Student: The target is the flagellar FliJ protein of Acidithiobacillus thiooxidans.

Target sequence: MAYLLSGDPHLERYFQAYRSTAEALAEAKSRRVRFEEARKIKKARLMARAEAELQLGAVQKQERYAYSHAEYQELVDFLEQAVKEETRLYWELECLRAEFEAWRSLQASQRYEKQAYGVPPTGDSSPSPAPSTTKRAKADLLL

Starting nanobody sequence: EVQLVESGGGLVQAGGSLRLSCVASGISLEGGLLAWYRQPPGNERDWVATIHDDILIYADSVKGRFTVSRDNAKNTLYLQMNSLEPEDTATYYCWDNRAKIWGQGTLVTVSS

In silico complex, binder last:
């Protein structure tokens, strides 16, 4: 079970932040995919409108109409925000992983120092604090 | 002046329903990309649903329970919320992507 390395408050905070960020990333990926599909649907509908209302029979003319349309651009803008949020959460998760590895390395270094010199580890043996878990707010960045 | 005004929030029991309204003035909602967001107490704003023409997109947490719609004649965006859960408690905001504006919000409280 992924819970628990219990008894260490810093590890509990790390894994809570990790799980929270992973859940937010999954939602951001789902959101991006849905807007990609919405963009495709909008393009197809604009091409059909170009044919029916403007008598544009050639596919290339229909595509130029669709791609230049303000309605298409609005979805592109929303999709860009969705991609930015997904990317931010991906790298936030990578940063959490890197912070954990740095903490592990510091703990090992402090144990080596204690063995070699019989001196208590330098500084606080606790890791750096776990990141905040307020990642749900990331949805505001998607609009 | 361009303005969005949300209404329809209130206190409701779990399992109940509410319909939120967002009335626009100074701008037409027709043809635009519109969205609902919500901000649970002590948390940041979460996306709920988007409507663009007849393309409707929902967050996973509300899919099947919430329905977004627009009445162009009344220049009003709606959010029909069914099967409400305590986790739906939040201040609900509408967003107009064209004007880049928010409404002031309407509070929905769902009691267990």
């Amino acid at each position: 079970m992924a819970y628990l390395l219990s008894g260490d408050p810093h590890l509990e905070r790390y894994f809570q932040a990790y799980r929270s960020t992973a859940e937010a990333l999954a939602e951001a990926k789902s959101r991006r995919v849905r807007f990609e599909e919405a963009r495709k649907i909008k393009k197809a509908r604009l091409m059909a409108r170009a044919e029916a209302e403007l008598q544009l029979g050639a596919v290339q003319k229909q595509e130029r109409y669709a791609y230049s349309h303000a309605e298409y651009q609005e979805l592109v803008d929303f999709l860009e925000q969705a991609v930015k949020e997904e990317t931010r959460l991906y790298w936030e998760l990578e940063c959490l992983r890197a912070e954990f590895e740095a903490w592990r390395s510091l703990q090992a270094s402090q144990r080596y120092e204690k063995q070699a010199y019989g001196v208590p580890p330098t500084g606080d043996s606790s890791p750096s604090p776990a990141p905040s878990t307020t990642k749900r707010a990331k949805a505001d960045l998607l609009l | 002046e361009v303005q969005l005004v949300e209404s329809g929030g209130g206190l409701v029991q779990a399992g109940g329903s509410l319909r939120l309204s967002c009335v626009a003035s100074g701008i037409s909602l027709e043809g635009g990309l519109l969205a609902w967001y919500r901000q649970p107490p002590g948390n940041e704003r979460d996306w709920v649903a988007t409507i663009h023409d007849d393309i409707l997109i929902y967050a996973d947490s509300v899919k099947g329970r919430f329905t977004v719609s627009r009445d162009n004649a009344k220049n009003t965006l709606y959010l029909q919320m069914n099967s409400l859960e305590p986790e739906d408690t939040a201040t609900y905001y509408c967003w107009d992507n064209r004007a880049k504006i928010w409404g002031q919000g309407t509070l929905v409280t769902v009691s267990s």

Tutor: All structures and binding effects here are computed predictions, not experimental measurements.

Student: Numbering each chain sequentially, with no antibody scheme, what does the first trial, p.Ile55Val in the binder's CDR2, do?

Tutor: It is predicted to weaken binding, so the starting design remains the running best. Binder Ile55 rests against target Ala38, Ile41 and Lys42, while the valine variant cannot be placed reliably. Valine is one carbon smaller and may cover too little of this helical surface.

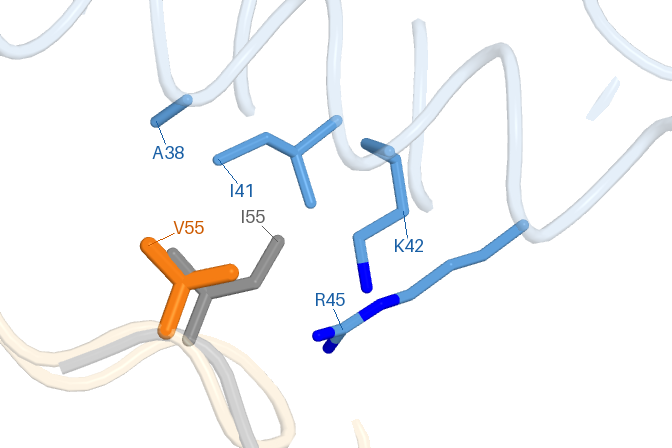
The p.Ile55Val site, with the old side chain in gray, the new one in orange, and target Ala38, Ile41, Lys42 and Arg45 in blue. These views use one predicted model apiece and draw its polar contacts as dashes; only those that persist from model to model count as bonds in the text.

Student: What about p.Ile55Leu at the same position?

Tutor: Predicted binding is improved, and Leu55 enters the running best. It keeps contact with target Ile41 and Lys42 but leaves Ala38, and binder His52 stops packing against Lys42. Those losses do not explain the gain. Leucine is the same size as isoleucine but branches farther from the backbone, which may fit more comfortably.

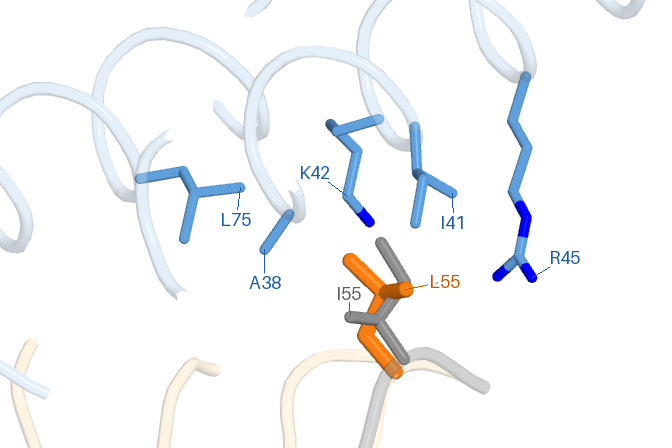
The p.Ile55Leu substitution beside target Ala38, Ile41, Lys42, Arg45 and Leu75.

Student: How does p.Leu33Ile in CDR1 fare?

Tutor: It is far inferior to the running best by the score, so leucine stays. Binder Leu33 lies against target Glu74, Leu75 and Phe78 and has a backbone hydrogen bond to Glu74. With isoleucine, no dependable binding arrangement emerges. Branching next to the backbone may crowd this site, even though hydrophobicity hardly changes.

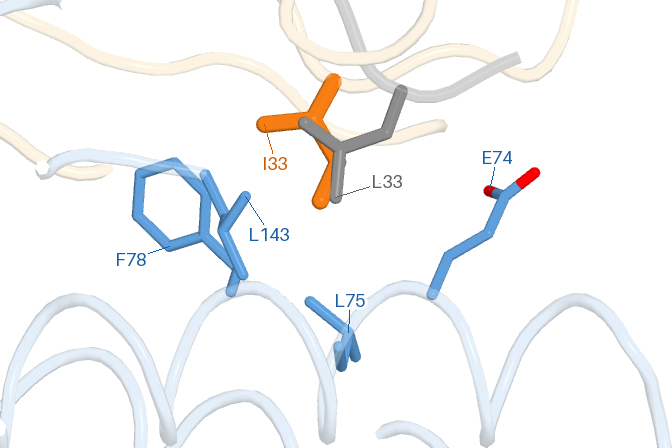
The p.Leu33Ile site with target Glu74, Leu75, Phe78 and Leu143.

Student: And p.Asn97Pro in CDR3?

Tutor: Predicted binding is greatly reduced, and the substitution is dropped. Binder Asn97 contacts target Glu74 and Phe78, whereas the proline variant's position on the target is uncertain. Proline restricts the backbone and removes its amide hydrogen, so it could distort the loop.

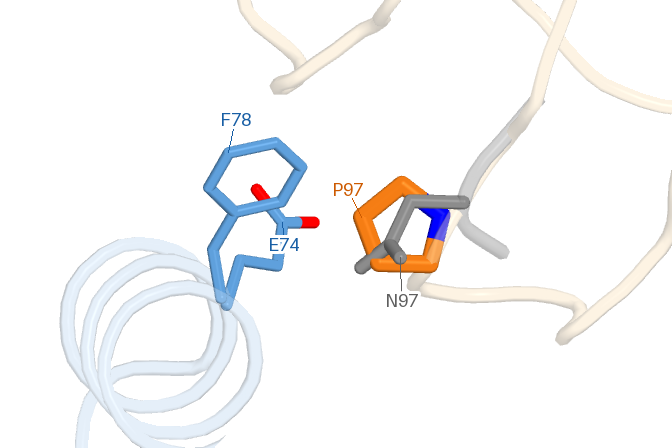
A view of p.Asn97Pro with target Glu74 and Phe78.

Student: What happens with p.Ala35Ile in CDR1?

Tutor: The variant is inferior by the score, so alanine is retained. Binder Ala35 only grazes target Phe78, while isoleucine packs against the ring. That added contact does not account for the result, though the extra bulk might strain neighboring binder residues.

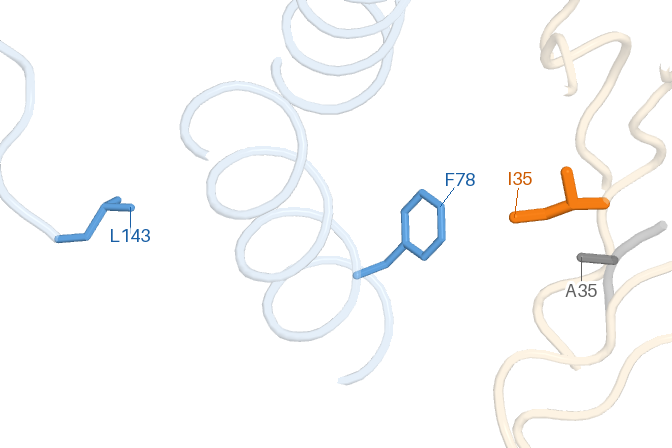
The p.Ala35Ile substitution near target Phe78 and Leu143.

Student: Back in CDR3, what does p.Asn97Tyr do?

Tutor: It is predicted to weaken binding and is not kept. Tyrosine still touches target Phe78 but trades Glu74 for Asp77, and the nanobody shifts. Binder Ile57 gains contact with target Ala38, while binder Leu33 loses its backbone hydrogen bond to Glu74. Making room for the ring seems to disturb the fit elsewhere.

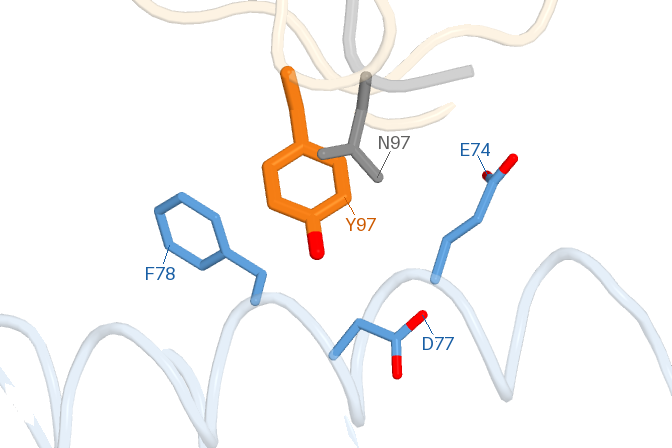
The p.Asn97Tyr site with target Glu74, Asp77 and Phe78.

Student: How does p.Asp54Glu in CDR2 compare?

Tutor: Predicted binding is essentially unchanged, and the running best keeps Asp54. Both acids form a salt bridge with target Arg45, and the longer glutamate also packs against it. The site appears to tolerate either length when the negative charge is preserved.

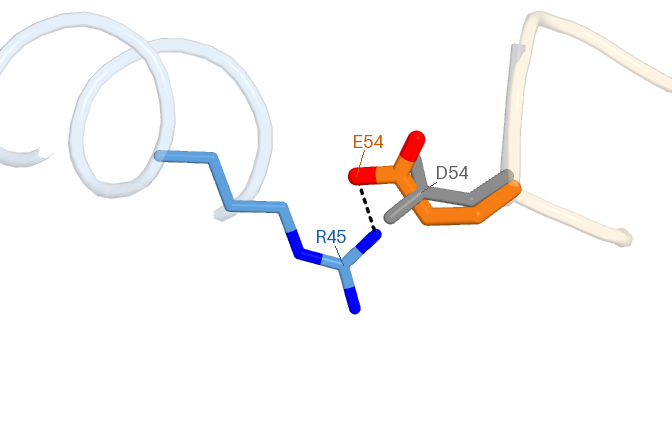
A view of p.Asp54Glu with target Arg45.

Student: What comes of p.Thr50Trp, also in CDR2?

Tutor: This trial is far inferior by the score, so threonine remains. Binder Thr50 sits against target Phe35, but tryptophan yields no convincing model of the complex. Its large double ring probably needs more room than this position offers.

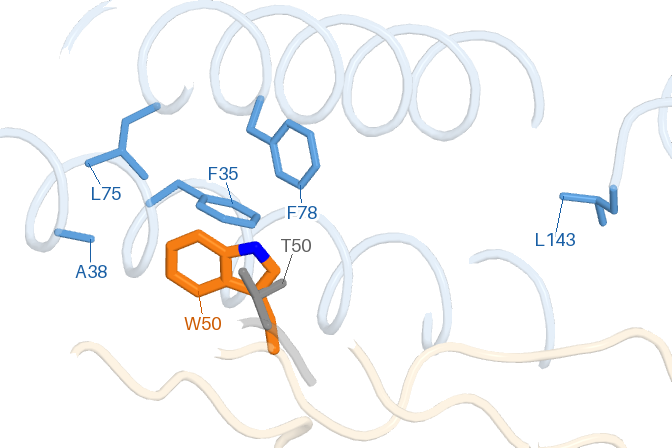
The p.Thr50Trp substitution among target Phe35, Ala38, Leu75, Phe78 and Leu143.

Student: And p.Arg98Lys in CDR3?

Tutor: It is predicted to strengthen binding, so Lys98 joins Leu55 in the running best. Binder Arg98 has a salt bridge to target Glu74 in the starting design, but only brushes it once Leu55 is present. Lys98 makes a backbone hydrogen bond to Glu74. Its slimmer side chain keeps the positive charge and may let the loop settle better against this acidic spot.

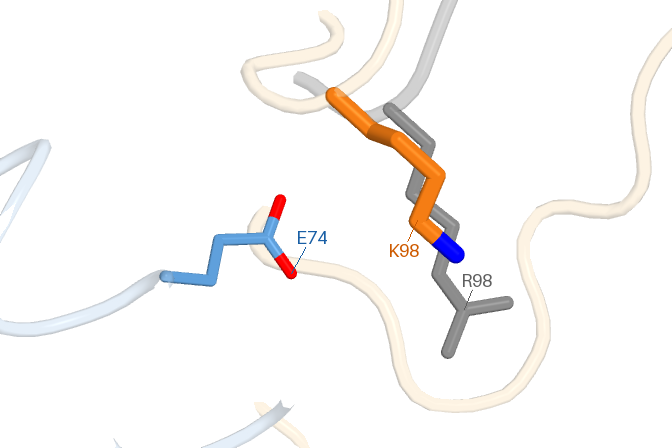
The p.Arg98Lys site with target Glu74.

Student: What is the effect of p.Leu33Phe in CDR1?

Tutor: The variant is superior by the score, and Phe33 is carried forward. Like leucine, it contacts target Glu74, Leu75 and Phe78, and it also reaches Phe35, although the backbone hydrogen bond to Glu74 disappears. An aromatic ring plausibly suits a patch with two target phenylalanines.

Other changes may contribute. Target Glu74 gains a hydrogen bond from binder His52 and a salt bridge from Lys98. Binder Glu44 loses both a salt bridge to target Arg88 and a like-charge approach to Glu85, and binder Ile57 loses contact with target Arg34.

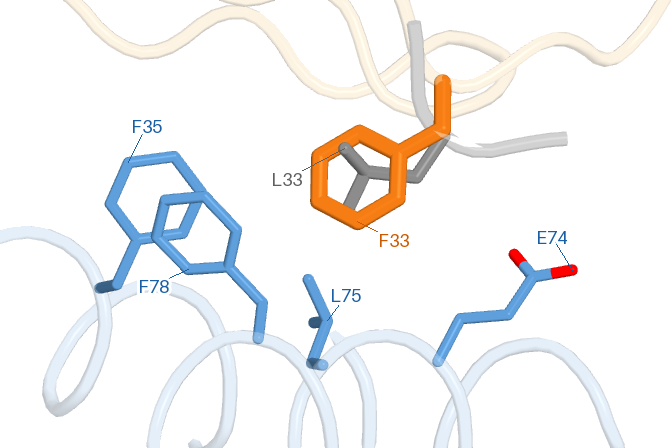
The p.Leu33Phe substitution among target Phe35, Glu74, Leu75 and Phe78.

Student: What does p.Asp53Asn in CDR2 give?

Tutor: It is about level with the running best by the score, so Asp53 stays. The aspartate lies near another negative charge, target Glu71. Neutral asparagine instead hydrogen bonds to Glu71 and packs against it, while binder Ile57 regains contact with target Arg34. These changes look favorable, so the contacts leave the flat result unexplained.

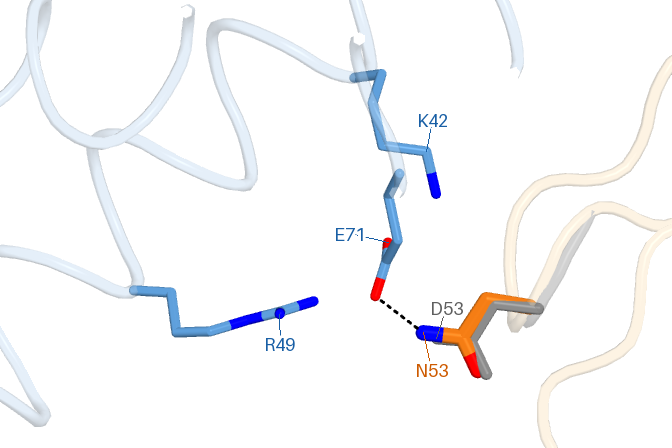
A view of p.Asp53Asn with target Lys42, Arg49 and Glu71.

Student: How about p.Leu55Ala in the same loop?

Tutor: Predicted binding is sharply reduced, and leucine is kept. In the running best, binder Leu55 covers target Ala38, Ile41 and Lys42, while the alanine variant has no trustworthy placement. Together with the valine trial, this suggests that the patch needs a hydrophobic side chain with enough reach.

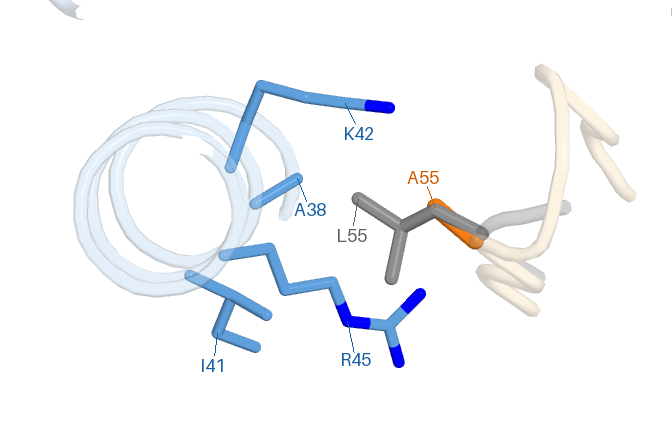
The p.Leu55Ala variant overlaid on the earlier design's pose, with target Ala38, Ile41, Lys42 and Arg45.

Student: Where does p.Asn97Leu in CDR3 land?

Tutor: By the score it is far inferior, so Asn97 remains. Asparagine now only skims target Phe78, whereas leucine presses against Glu74. Meanwhile, Glu74 loses its packing with binder Phe33 and its salt bridge with Lys98, and binder Tyr37 loses a hydrogen bond to target Arg31. Leucine may displace better partners of Glu74. Given the proline and tyrosine results, a compact polar residue seems to suit this position.

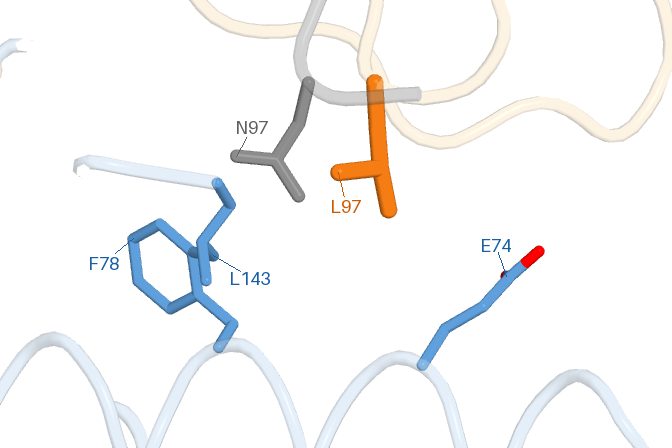
The p.Asn97Leu site with target Glu74, Phe78 and Leu143.

Student: What follows from p.Asp54Ala in CDR2?

Tutor: It is predicted to weaken binding greatly and is set aside. Alanine cannot make the salt bridge that joins binder Asp54 to target Arg45, and the modelled complex becomes unreliable. Since glutamate is tolerated here, the negative charge is probably what matters.

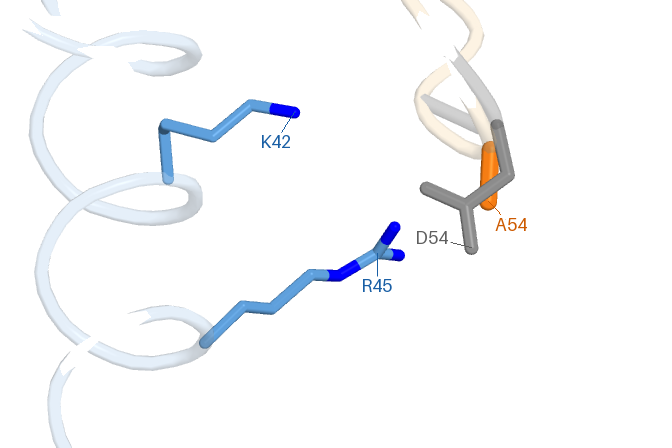
The p.Asp54Ala variant overlaid on the earlier design's pose, with target Lys42 and Arg45.

Student: And p.Thr50Lys in CDR2?

Tutor: Predicted binding is much reduced, leaving the running best as it is. Binder Thr50 meets target Phe35, but the lysine variant cannot be positioned with confidence. Lysine would bring a long, charged side chain to a nonpolar contact. As with tryptophan, size is a likely problem, and burying a charge could add to it.

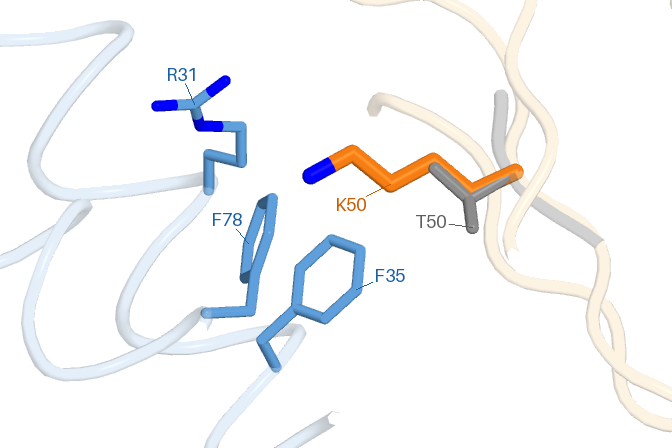
The p.Thr50Lys variant overlaid on the earlier design's pose, with target Arg31, Phe35 and Phe78.

Student: Which design is best overall?

Tutor: The one carrying p.Leu33Phe/p.Ile55Leu/p.Arg98Lys. It is far superior to the starting design by the score, and its interface is predicted with confidence.

Final sequence: EVQLVESGGGLVQAGGSLRLSCVASGISLEGGFLAWYRQPPGNERDWVATIHDDLLIYADSVKGRFTVSRDNAKNTLYLQMNSLEPEDTATYYCWDNKAKIWGQGTLVTVSS

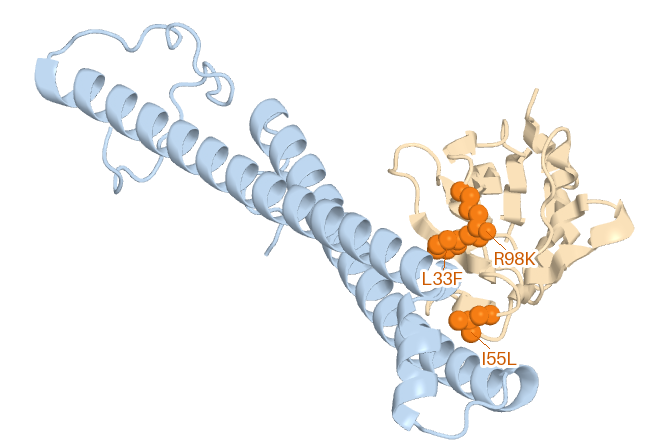
The whole final complex, with the target in pale blue, the binder in pale orange and the side chains that differ from the start as orange spheres.

Student: What does this target want from a binder?

Tutor: The predictions favor closely fitted hydrophobic contacts along its helices. They prefer an aromatic ring at binder position 33, against target Phe35, Glu74, Leu75 and Phe78, and leucine at 55, against Ala38, Ile41 and Lys42. Binder Trp47, Ile57 and the small Thr50 also meet target Phe35.

Around that packing, they favor complementary charges: an acid at binder position 54 for target Arg45, and lysine at 98 for Glu74, with compact Asn97 beside it. Binder His52 hydrogen bonds to target Lys42 and Glu74, while framework Tyr37 and Asp60 pair with target Arg31 and Arg34, respectively. No trial varies those three, Trp47 or Ile57, so their roles rest on modelled contacts alone.

In the binder, the predictions argue against shrinking residue 55, removing the charge at 54, putting isoleucine at 33 or 35, placing large side chains at 50, or using proline, tyrosine or leucine at 97. A new contact is not enough to improve predicted binding, particularly when it comes at the expense of neighboring ones.